Q: The target is a GIY-YIG nuclease family protein from Eubacteriales.

Target sequence: MADKETKKQLISAYKERARTQAGGVYLIRNKENGRIFLDDAPDISAAENRFCFAQQTGSCVNIRLGKDWARYGGGAFEFEALETIDKNEDQTAAEFRDDLDVLKNMWLEKYDPAVLY

Starting nanobody, numbered sequentially: QVQLQESGGGLVQPGGSLRLSCAASGRTSNSLTMSWFRQAPGKEREFVATASSSGRVIFYADSVQGRFTVSRDNAKNTVYLQMNSLKPEDTAVYYCAIRVAGDSGVPEEYWGQGTQVTVSS

Predicted complex (target, then binder):
């Protein structure tokens, strides 16, 4: 068994990892026309990082946005986390994916299909 | 490999209540989402409610929000639908559905035979 200081470090790393790896539902909004792309992710921070990287490099973050990304530029878009949910320690990846799918469908019902990408 | 049996349907007056049950049997150890759907005569099957495997995410169709409550007892592999303030438009065959993680990791979906709910004066 690790000594007392090593255990403390492992507990700290676990808490930080869990906090930074929350899943959830997010949207990407085109500020020029109000259209949105809505999706879930098992790691919201990773999804936001991919979006920011796409803006910085000029690459489109998702093929569904491609025409409008080319038309308006990546700077016309913004990222918003709508709701986060942590994975429980006793959940499998499939079970967590199931939570995310249900949560995404709940959020999709709040938007007019005409504004979705 | 998974069998679903709905029960609890029947005839009730408007404003009444019914509680539907759906028991899953067979290979249920990998159960995921459990859901309720309904189909009125001459209409397409429509979503009613779902409970995710954790029970933390619960979602209802707008037409039943505030009147219906879904719950699950994972120890019994059973999902319930408490239906309050019933209206004639709730008349339908109610189906239970379960998703399970298949042996290959691909989700499989199973359906029950349905139970009739009739709301009529």
């Amino acid at each position: 068994m690790a000594d007392k200081e090593t255990k403390k470090q492992l507990i700290s790393a676990y808490k930080e990892r869990a906090r930074t790896q929350a899943g959830g539902v997010y949207l990407i909004r085109n500020k020029e026309n109000g259209r949105i792309f809505l999706d879930d992710a098992p790691d919201i921070s990773a999804a936001e990082n991919r979006f920011c990287f796409a803006q910085q490099t000029g690459s489109c973050v998702n093929i569904r946005l491609g025409k409008d990304w080319a038309r308006y530029g990546g700077g016309a878009f913004e990222f918003e986390a709508l709701e986060t949910i942590d994975k429980n320690e006793d959940q499998t990846a499939a079970e967590f994916r199931d939570d995310l799918d249900v949560l995404k469908n709940m959020w999709l019902e709040k938007y007019d299909p005409a504004v979705l990408y | 490999q998974v069998q679903l049996q709905e029960s609890g349907g029947g005839l009730v007056q408007p404003g009444g209540s019914l509680r539907l049950s759906c028991a899953a049997s067979g290979r249920t150890s990998n159960s995921l989402t459990m859901s309720w759907f309904r189909q009125a005569p001459g209409k397409e099957r429509e979503f009613v409610a779902t409970a995710s495997s954790s029970g933390r995410v619960i979602f209802y169709a707008d037409s039943v929000q505030g009147r219906f409550t879904v719950s699950r007892d994972n120890a019994k592999n059973t999902v319930y639908l408490q239906m309050n303030s019933l209206k004639p438009e709730d008349t339908a065959v109610y189906y239970c559905a379960i998703r399970v993680a298949g042996d290959s990791g691909v989700p499989e979906e199973y359906w029950g035979q349905g139970t009739q709910v009739t709301v009529s004066s």

A: All structures and effects on binding here are computed predictions, not measurements.

Q: The binder's T33, in CDR1, hydrogen-bonds to the target's D98. Is the T33R variant predicted to out-bind the starting design?

A: Yes, by a wide margin, and it becomes the template. R33 keeps the backbone hydrogen bond to D98, forms salt bridges with the target's D98 and D101, and lies against V102. A long, positive side chain probably suits this acidic stretch of helix.

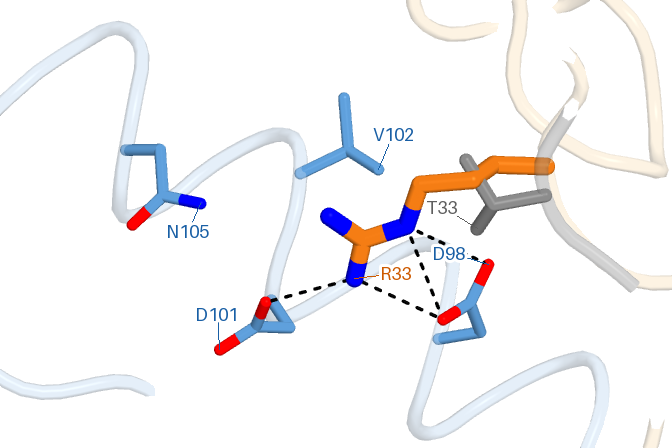
T33R near target D98, D101 and V102, with the old side chain gray, the new one orange and target residues blue. The close-ups each come from a single predicted structure, whose polar contacts are dashed; the description keeps to bonds found in a majority of the models.

Q: The binder's R33 makes those salt bridges, and S53 in CDR2 hydrogen-bonds to target D99. What do R33D and S53P do to the modelled strength of the complex?

A: They weaken it greatly, leaving no reliable pose. Aspartate may be repelled by the acidic helix, and proline cannot donate a hydrogen bond.

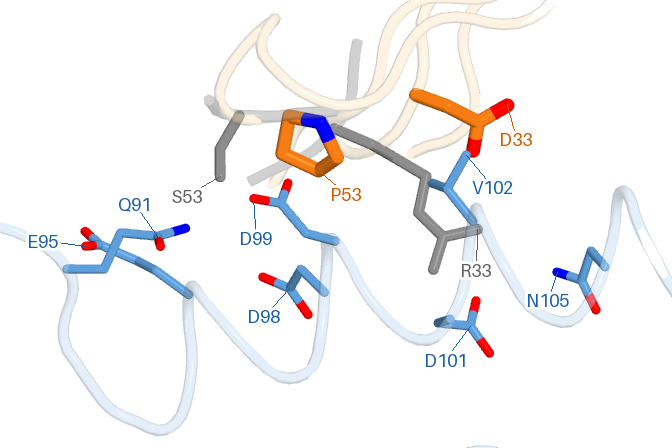
R33D and S53P with target D98, D99 and D101.

Q: The binder's S52 hydrogen-bonds to target D99, while F59 rests on N105, M106 and E109. Are S52E and F59I likely to hurt the interaction?

A: Yes, badly, and the placement becomes uncertain. Glutamate beside D99 could cause repulsion, though either mutation may contribute.

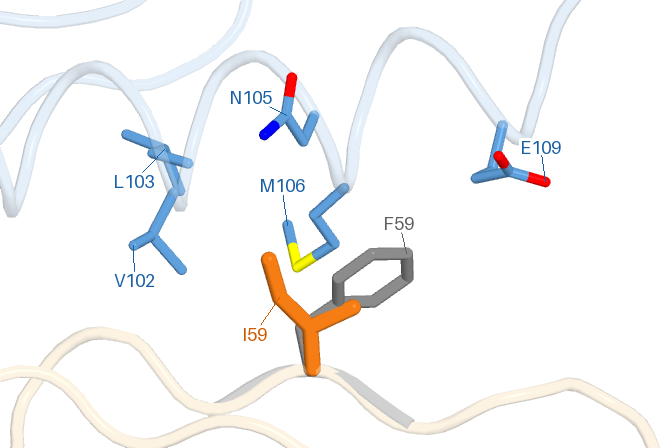
F59I laid onto the template's pose, near target N105, M106 and E109.

Q: Take S52R alone, replacing that same partner of target D99. Is it predicted to be affinity-enhancing, affinity-reducing or neutral?

A: Strongly affinity-reducing. R52 forms a salt bridge with D99 and touches target Q91, but the binder shifts, and its R33 backbone and S54 lose hydrogen bonds. The site probably needs a small residue, even when the charge is complementary.

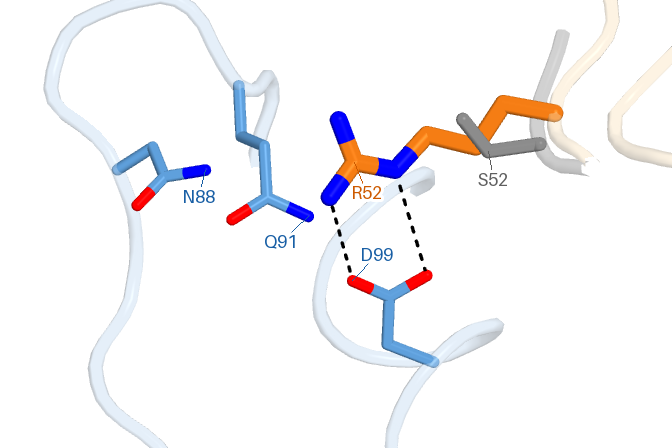
S52R near target Q91 and D99, with the old binder laid onto the new pose.

Q: The binder's R56 hydrogen-bonds to target Q91 and the D86 backbone, and pairs with D99. Can R56K, with R33Y and F59N at the helix contacts, beat the template in predicted binding?

A: No, it falls far short, with no dependable pose. Tyrosine lacks arginine's charge, lysine offers fewer hydrogen bonds and asparagine less nonpolar surface; any of these could matter.

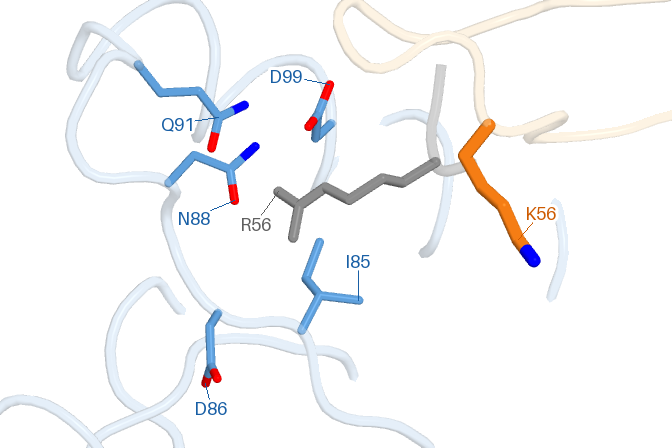
R56K laid onto the template's pose, near target D86, Q91 and D99.

Q: The binder's L32 lies against target E95 and D98, R33 pairs with D98 and D101, and V57 meets V102 and L103. How do L32Y, R33K and V57I change predicted binding?

A: They weaken it greatly. Y32 only grazes D98, and K33 keeps the salt bridge to D101 but not D98. I57 adds contact with target D99, which apparently cannot offset the poorer CDR1 fit.

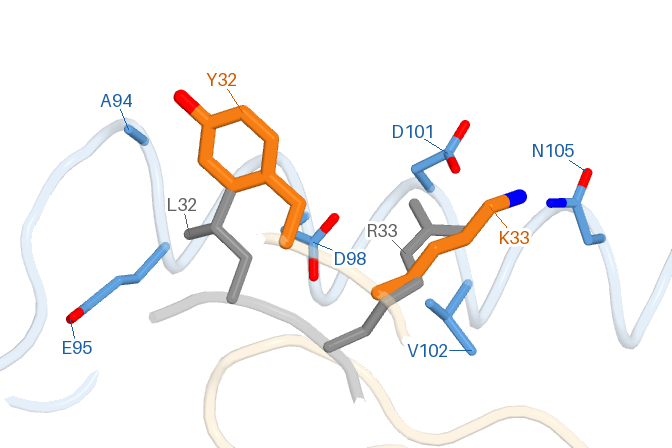
R33K and L32Y with target E95, D98 and D101.

Q: The binder's S53 bonds to target D99, and R56 to D86, Q91 and D99. Should S53L with R56Y be expected to hurt?

A: Yes, severely. L53 touches target E95 and bonds to D98 through its backbone, while Y56 rests against N88 and Q91. Losing arginine's polar network is one plausible cause, and leucine's bulk another.

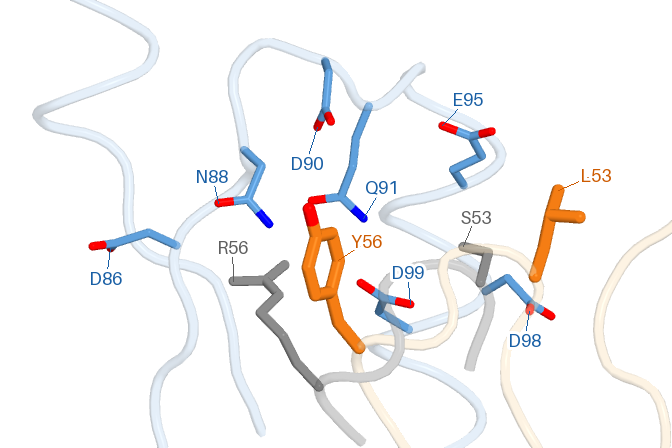
R56Y and S53L with target D86, N88, Q91, E95 and D99.

Q: The binder's L32 contacts target E95 and D98, T50 meets V102, and F59 covers N105, M106 and E109. How would you categorise L32A, T50S and F59L together?

A: Strongly affinity-reducing in the prediction. A32 and S50 make no lasting contact, and L59 rests only on M106. Shrinking all three probably removes too much packing.

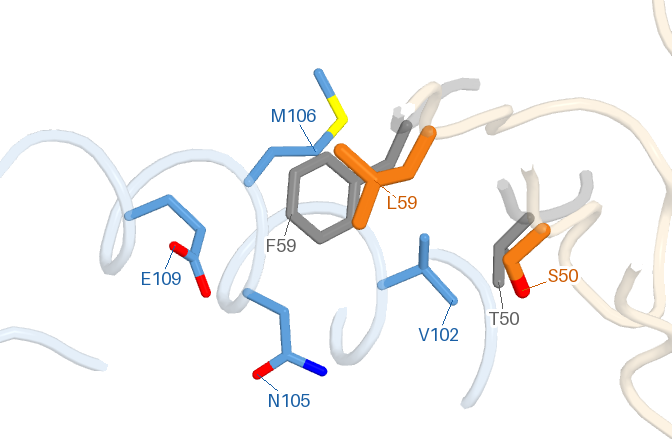
F59L and T50S with target V102, N105, M106 and E109.

Q: Pair F59L with S53A instead, removing the serine that bonds to target D99. Can this variant out-bind the template?

A: Yes, it is predicted to, and both mutations enter the template. A53 nestles against target E95 and D98, its backbone bonding to D98 and D99, and the binder's S54 gains a backbone bond to D99. L59 rests on target M106, while the binder's D62 comes near the like-charged E109. Alanine may let the loop sit closer, although neither mutation is isolated.

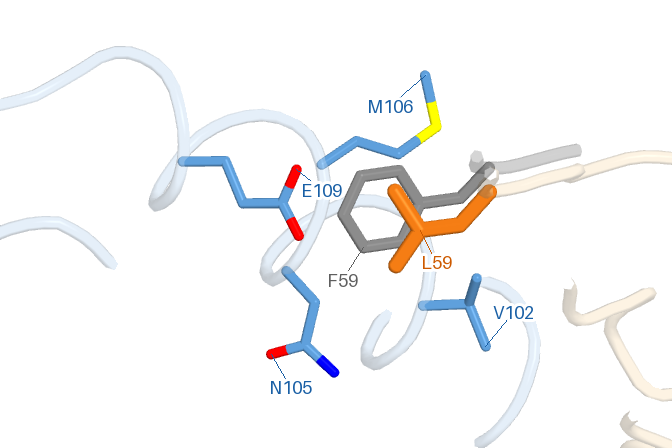
F59L with target N105, M106 and E109.

Q: The binder's L32 now touches target A94, E95 and D98. What does L32S do to the modelled complex?

A: It weakens it greatly. S32 has no steady contact, and the binder's R33 and A53 each lose a backbone hydrogen bond. Leucine's packing probably helps seat both loops on the helix.

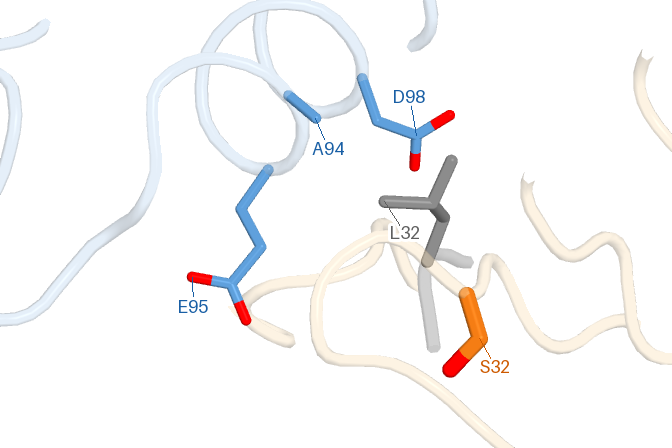
L32S with target A94, E95 and D98.

Q: The binder's T50 meets target V102, and R56 still engages D86, Q91 and D99. Are T50S and R56W likely to do harm?

A: Yes, a great deal, and no trustworthy pose emerges. Serine drops a methyl group and tryptophan replaces a positive charge with a bulky ring, so both packing and polar bonds may suffer.

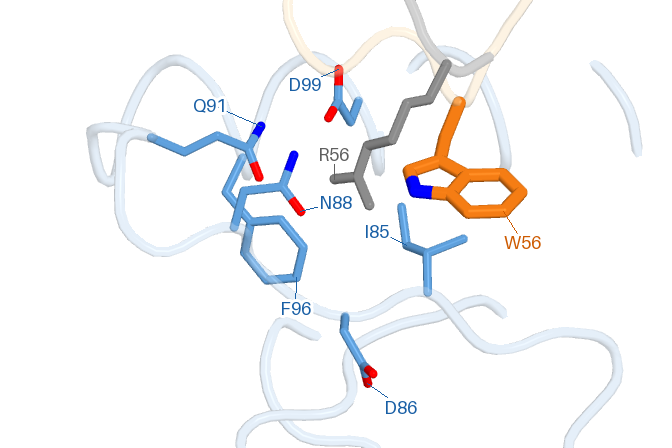
R56W laid onto the template's pose, near target D86, Q91 and D99.

Q: The binder's V100, in CDR3, has no steady target contact. Which category does V100I fall into?

A: Affinity-neutral, as predicted, so the template keeps valine. Isoleucine makes no steady contact either, which likely explains the tie.

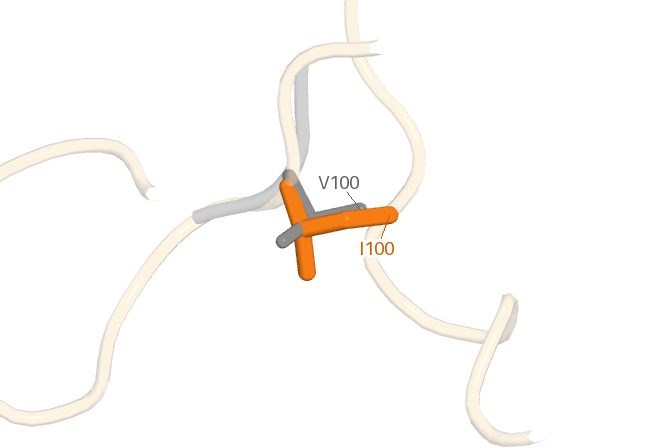
V100I, with no target residue close enough to be drawn.

Q: The binder's V57 contacts target D99, V102 and L103, I58 brushes M106, and A101 has no steady contact. Can V57F, I58L and A101L together out-bind the template?

A: Yes, in the prediction, and all three are carried forward. F57 keeps valine's contacts and extends to target I85 and M106. L58 only skims V102 and M106, and the binder's L101 grazes target A94. Some contacts go, including the bond from the binder's R56 to Q91. The ring covering a hydrophobic patch is the likeliest explanation, though it is not tested alone.

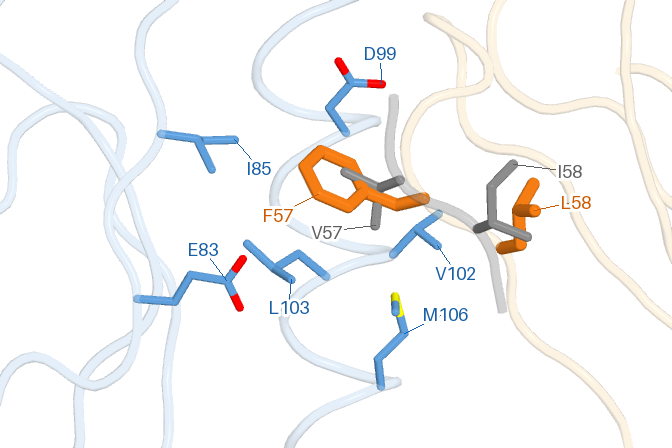
V57F and I58L with target I85, V102, L103 and M106.

Q: The binder's L32 still lies against target A94, E95 and D98. What does L32F do to predicted binding strength?

A: It plainly weakens it. F32 keeps A94 and D98 but loses E95. Since serine also fares worse, the site seems to need leucine's shape as well as its nonpolar character.

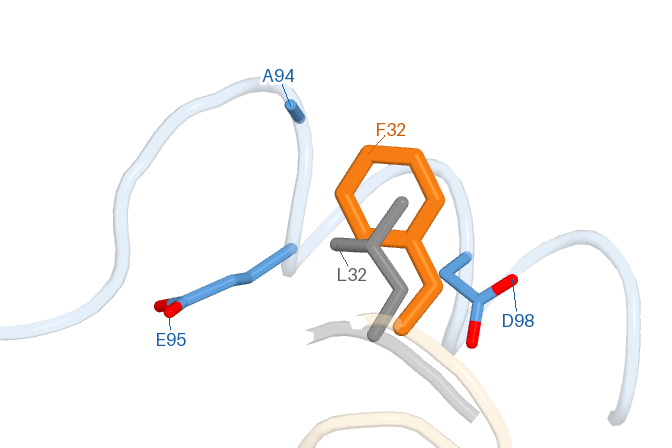
L32F with target A94, E95 and D98.

Q: The binder's S52 bonds to target D99 and touches V102, while A53 sits against E95 and D98. Are S52D and A53V expected to hurt?

A: Yes, heavily, and the binder's position becomes doubtful. Aspartate may repel D99, and branched valine may crowd the helix.

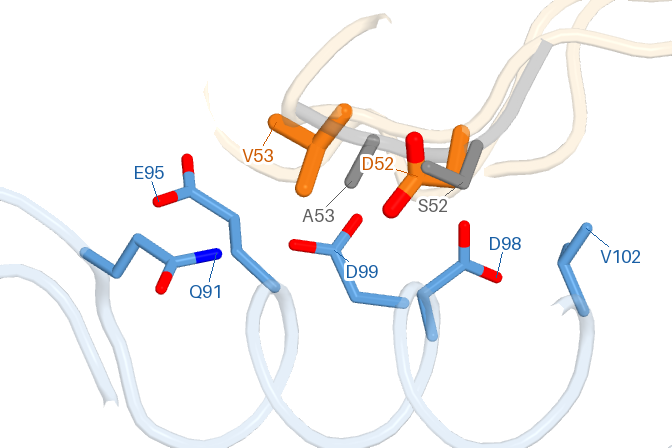
S52D and A53V laid onto the template's pose, near target E95, D98 and D99.

Q: The binder's S31 brushes target E95, R33 pairs with D98 and D101, and F57 spans the patch from I85 to M106. How would you classify S31A, R33T and F57V?

A: Strongly affinity-reducing, by prediction. A31 still grazes E95, T33 keeps only the backbone bond to D98, and V57 no longer reaches I85 or M106. The lost salt bridges and reduced hydrophobic cover probably both count.

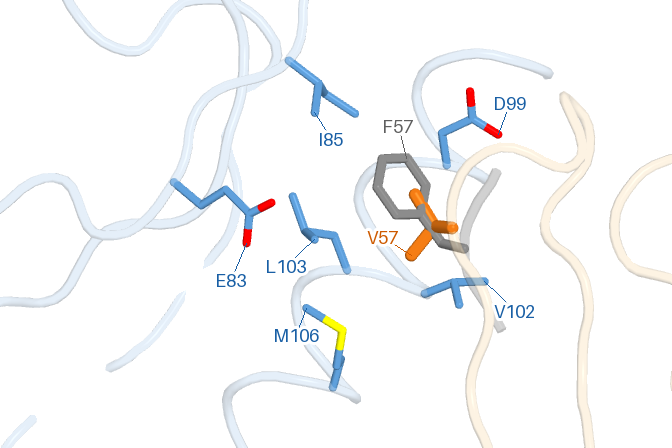
F57V with target I85, V102, L103 and M106.

Q: Can S52D alone, replacing the serine that bonds to target D99, out-bind the template?

A: No, it is predicted to fall far short. The pose shifts, leaving D52 against target V102 and M106 with no bond to D99, and the binder's A53 loses its hold on D98. As with glutamate and arginine, a larger, charged residue seems not to fit.

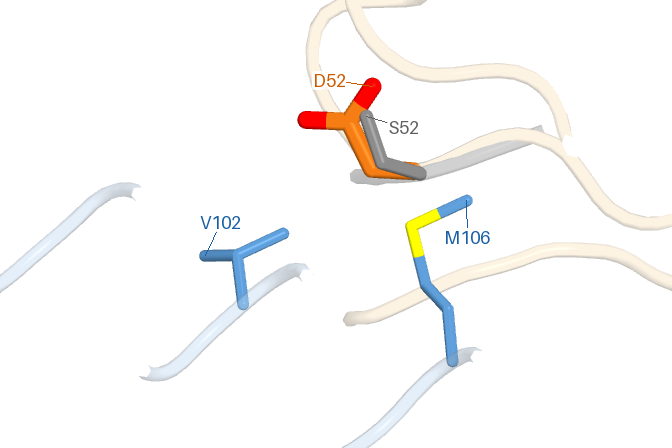
S52D near target V102 and M106, with the old binder laid onto the new pose.

Q: The binder's R33 engages target D98 and D101, F57 covers the hydrophobic patch, and L59 touches N105, M106 and E109. What do R33P, F57V and L59F do to the modelled complex?

A: They weaken it greatly, leaving the pose unresolved. Proline can neither form salt bridges nor donate a backbone hydrogen bond, and valine covers less surface, but the individual effects cannot be separated.

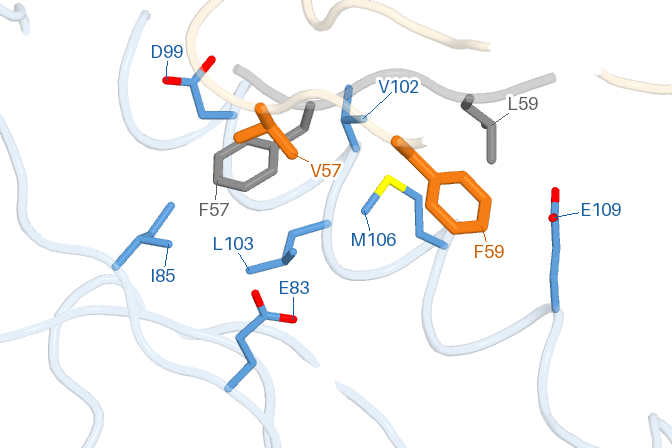
F57V and L59F laid onto the template's pose, near target I85, L103, M106 and E109.

Q: The binder's R33 pairs with target D98 and D101, while S52 and S54 bond to D99. Are R33F, S52D and S54A likely to hurt?

A: Yes, badly, with no credible placement. S52D is already damaging alone, and the other mutations remove further groups that could bond to the acidic helix.

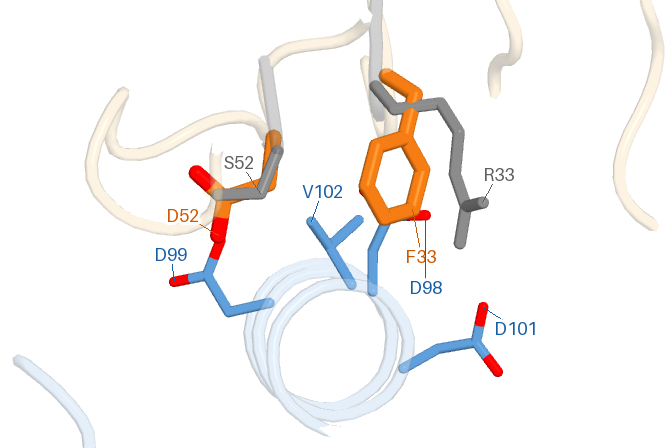
R33F and S52D laid onto the template's pose, near target D98, D99 and D101.

Q: Which design is best overall?

A: The template carrying T33R, S53A, V57F, I58L, F59L and A101L. It is predicted to bind far better than the start, with a confidently modelled interface.

Its sequence: QVQLQESGGGLVQPGGSLRLSCAASGRTSNSLRMSWFRQAPGKEREFVATASASGRFLLYADSVQGRFTVSRDNAKNTVYLQMNSLKPEDTAVYYCAIRVLGDSGVPEEYWGQGTQVTVSS

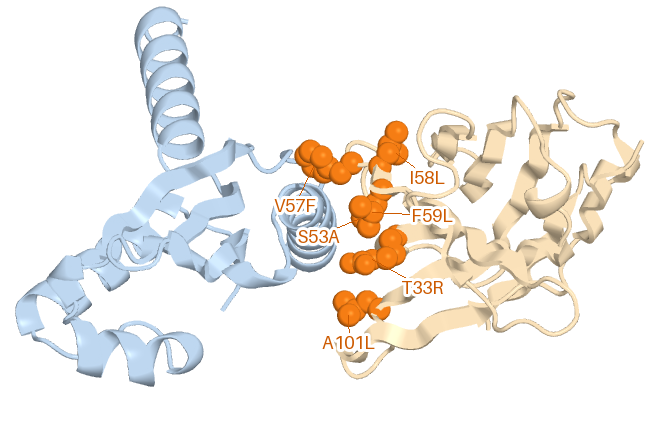
The final complex, with the target pale blue, the binder pale orange and side chains that differ from the start as orange spheres.

Q: What does this target want from a binder?

A: The predictions favor a close fit of CDR1 and CDR2 along the target's acidic helix. The clearest preferences are binder arginine at 33, pairing with target D98 and D101, leucine at 32 against A94, E95 and D98, and serine at 52 bonding to D99. Small residues at 53 and 54, alanine and serine, accompany further hydrogen bonds to D98 and D99.

Beyond that, they favor phenylalanine at binder position 57 over target I85, V102, L103 and M106, and leucine at 59 near N105, M106 and E109, although these gains come from combined mutations. Arginine at 56 seems worth keeping, but it is never changed alone.

They disfavor larger, charged residues at binder position 52 and either serine or an aromatic ring at 32, and every variant that replaces the arginine at 33 is predicted to bind far worse.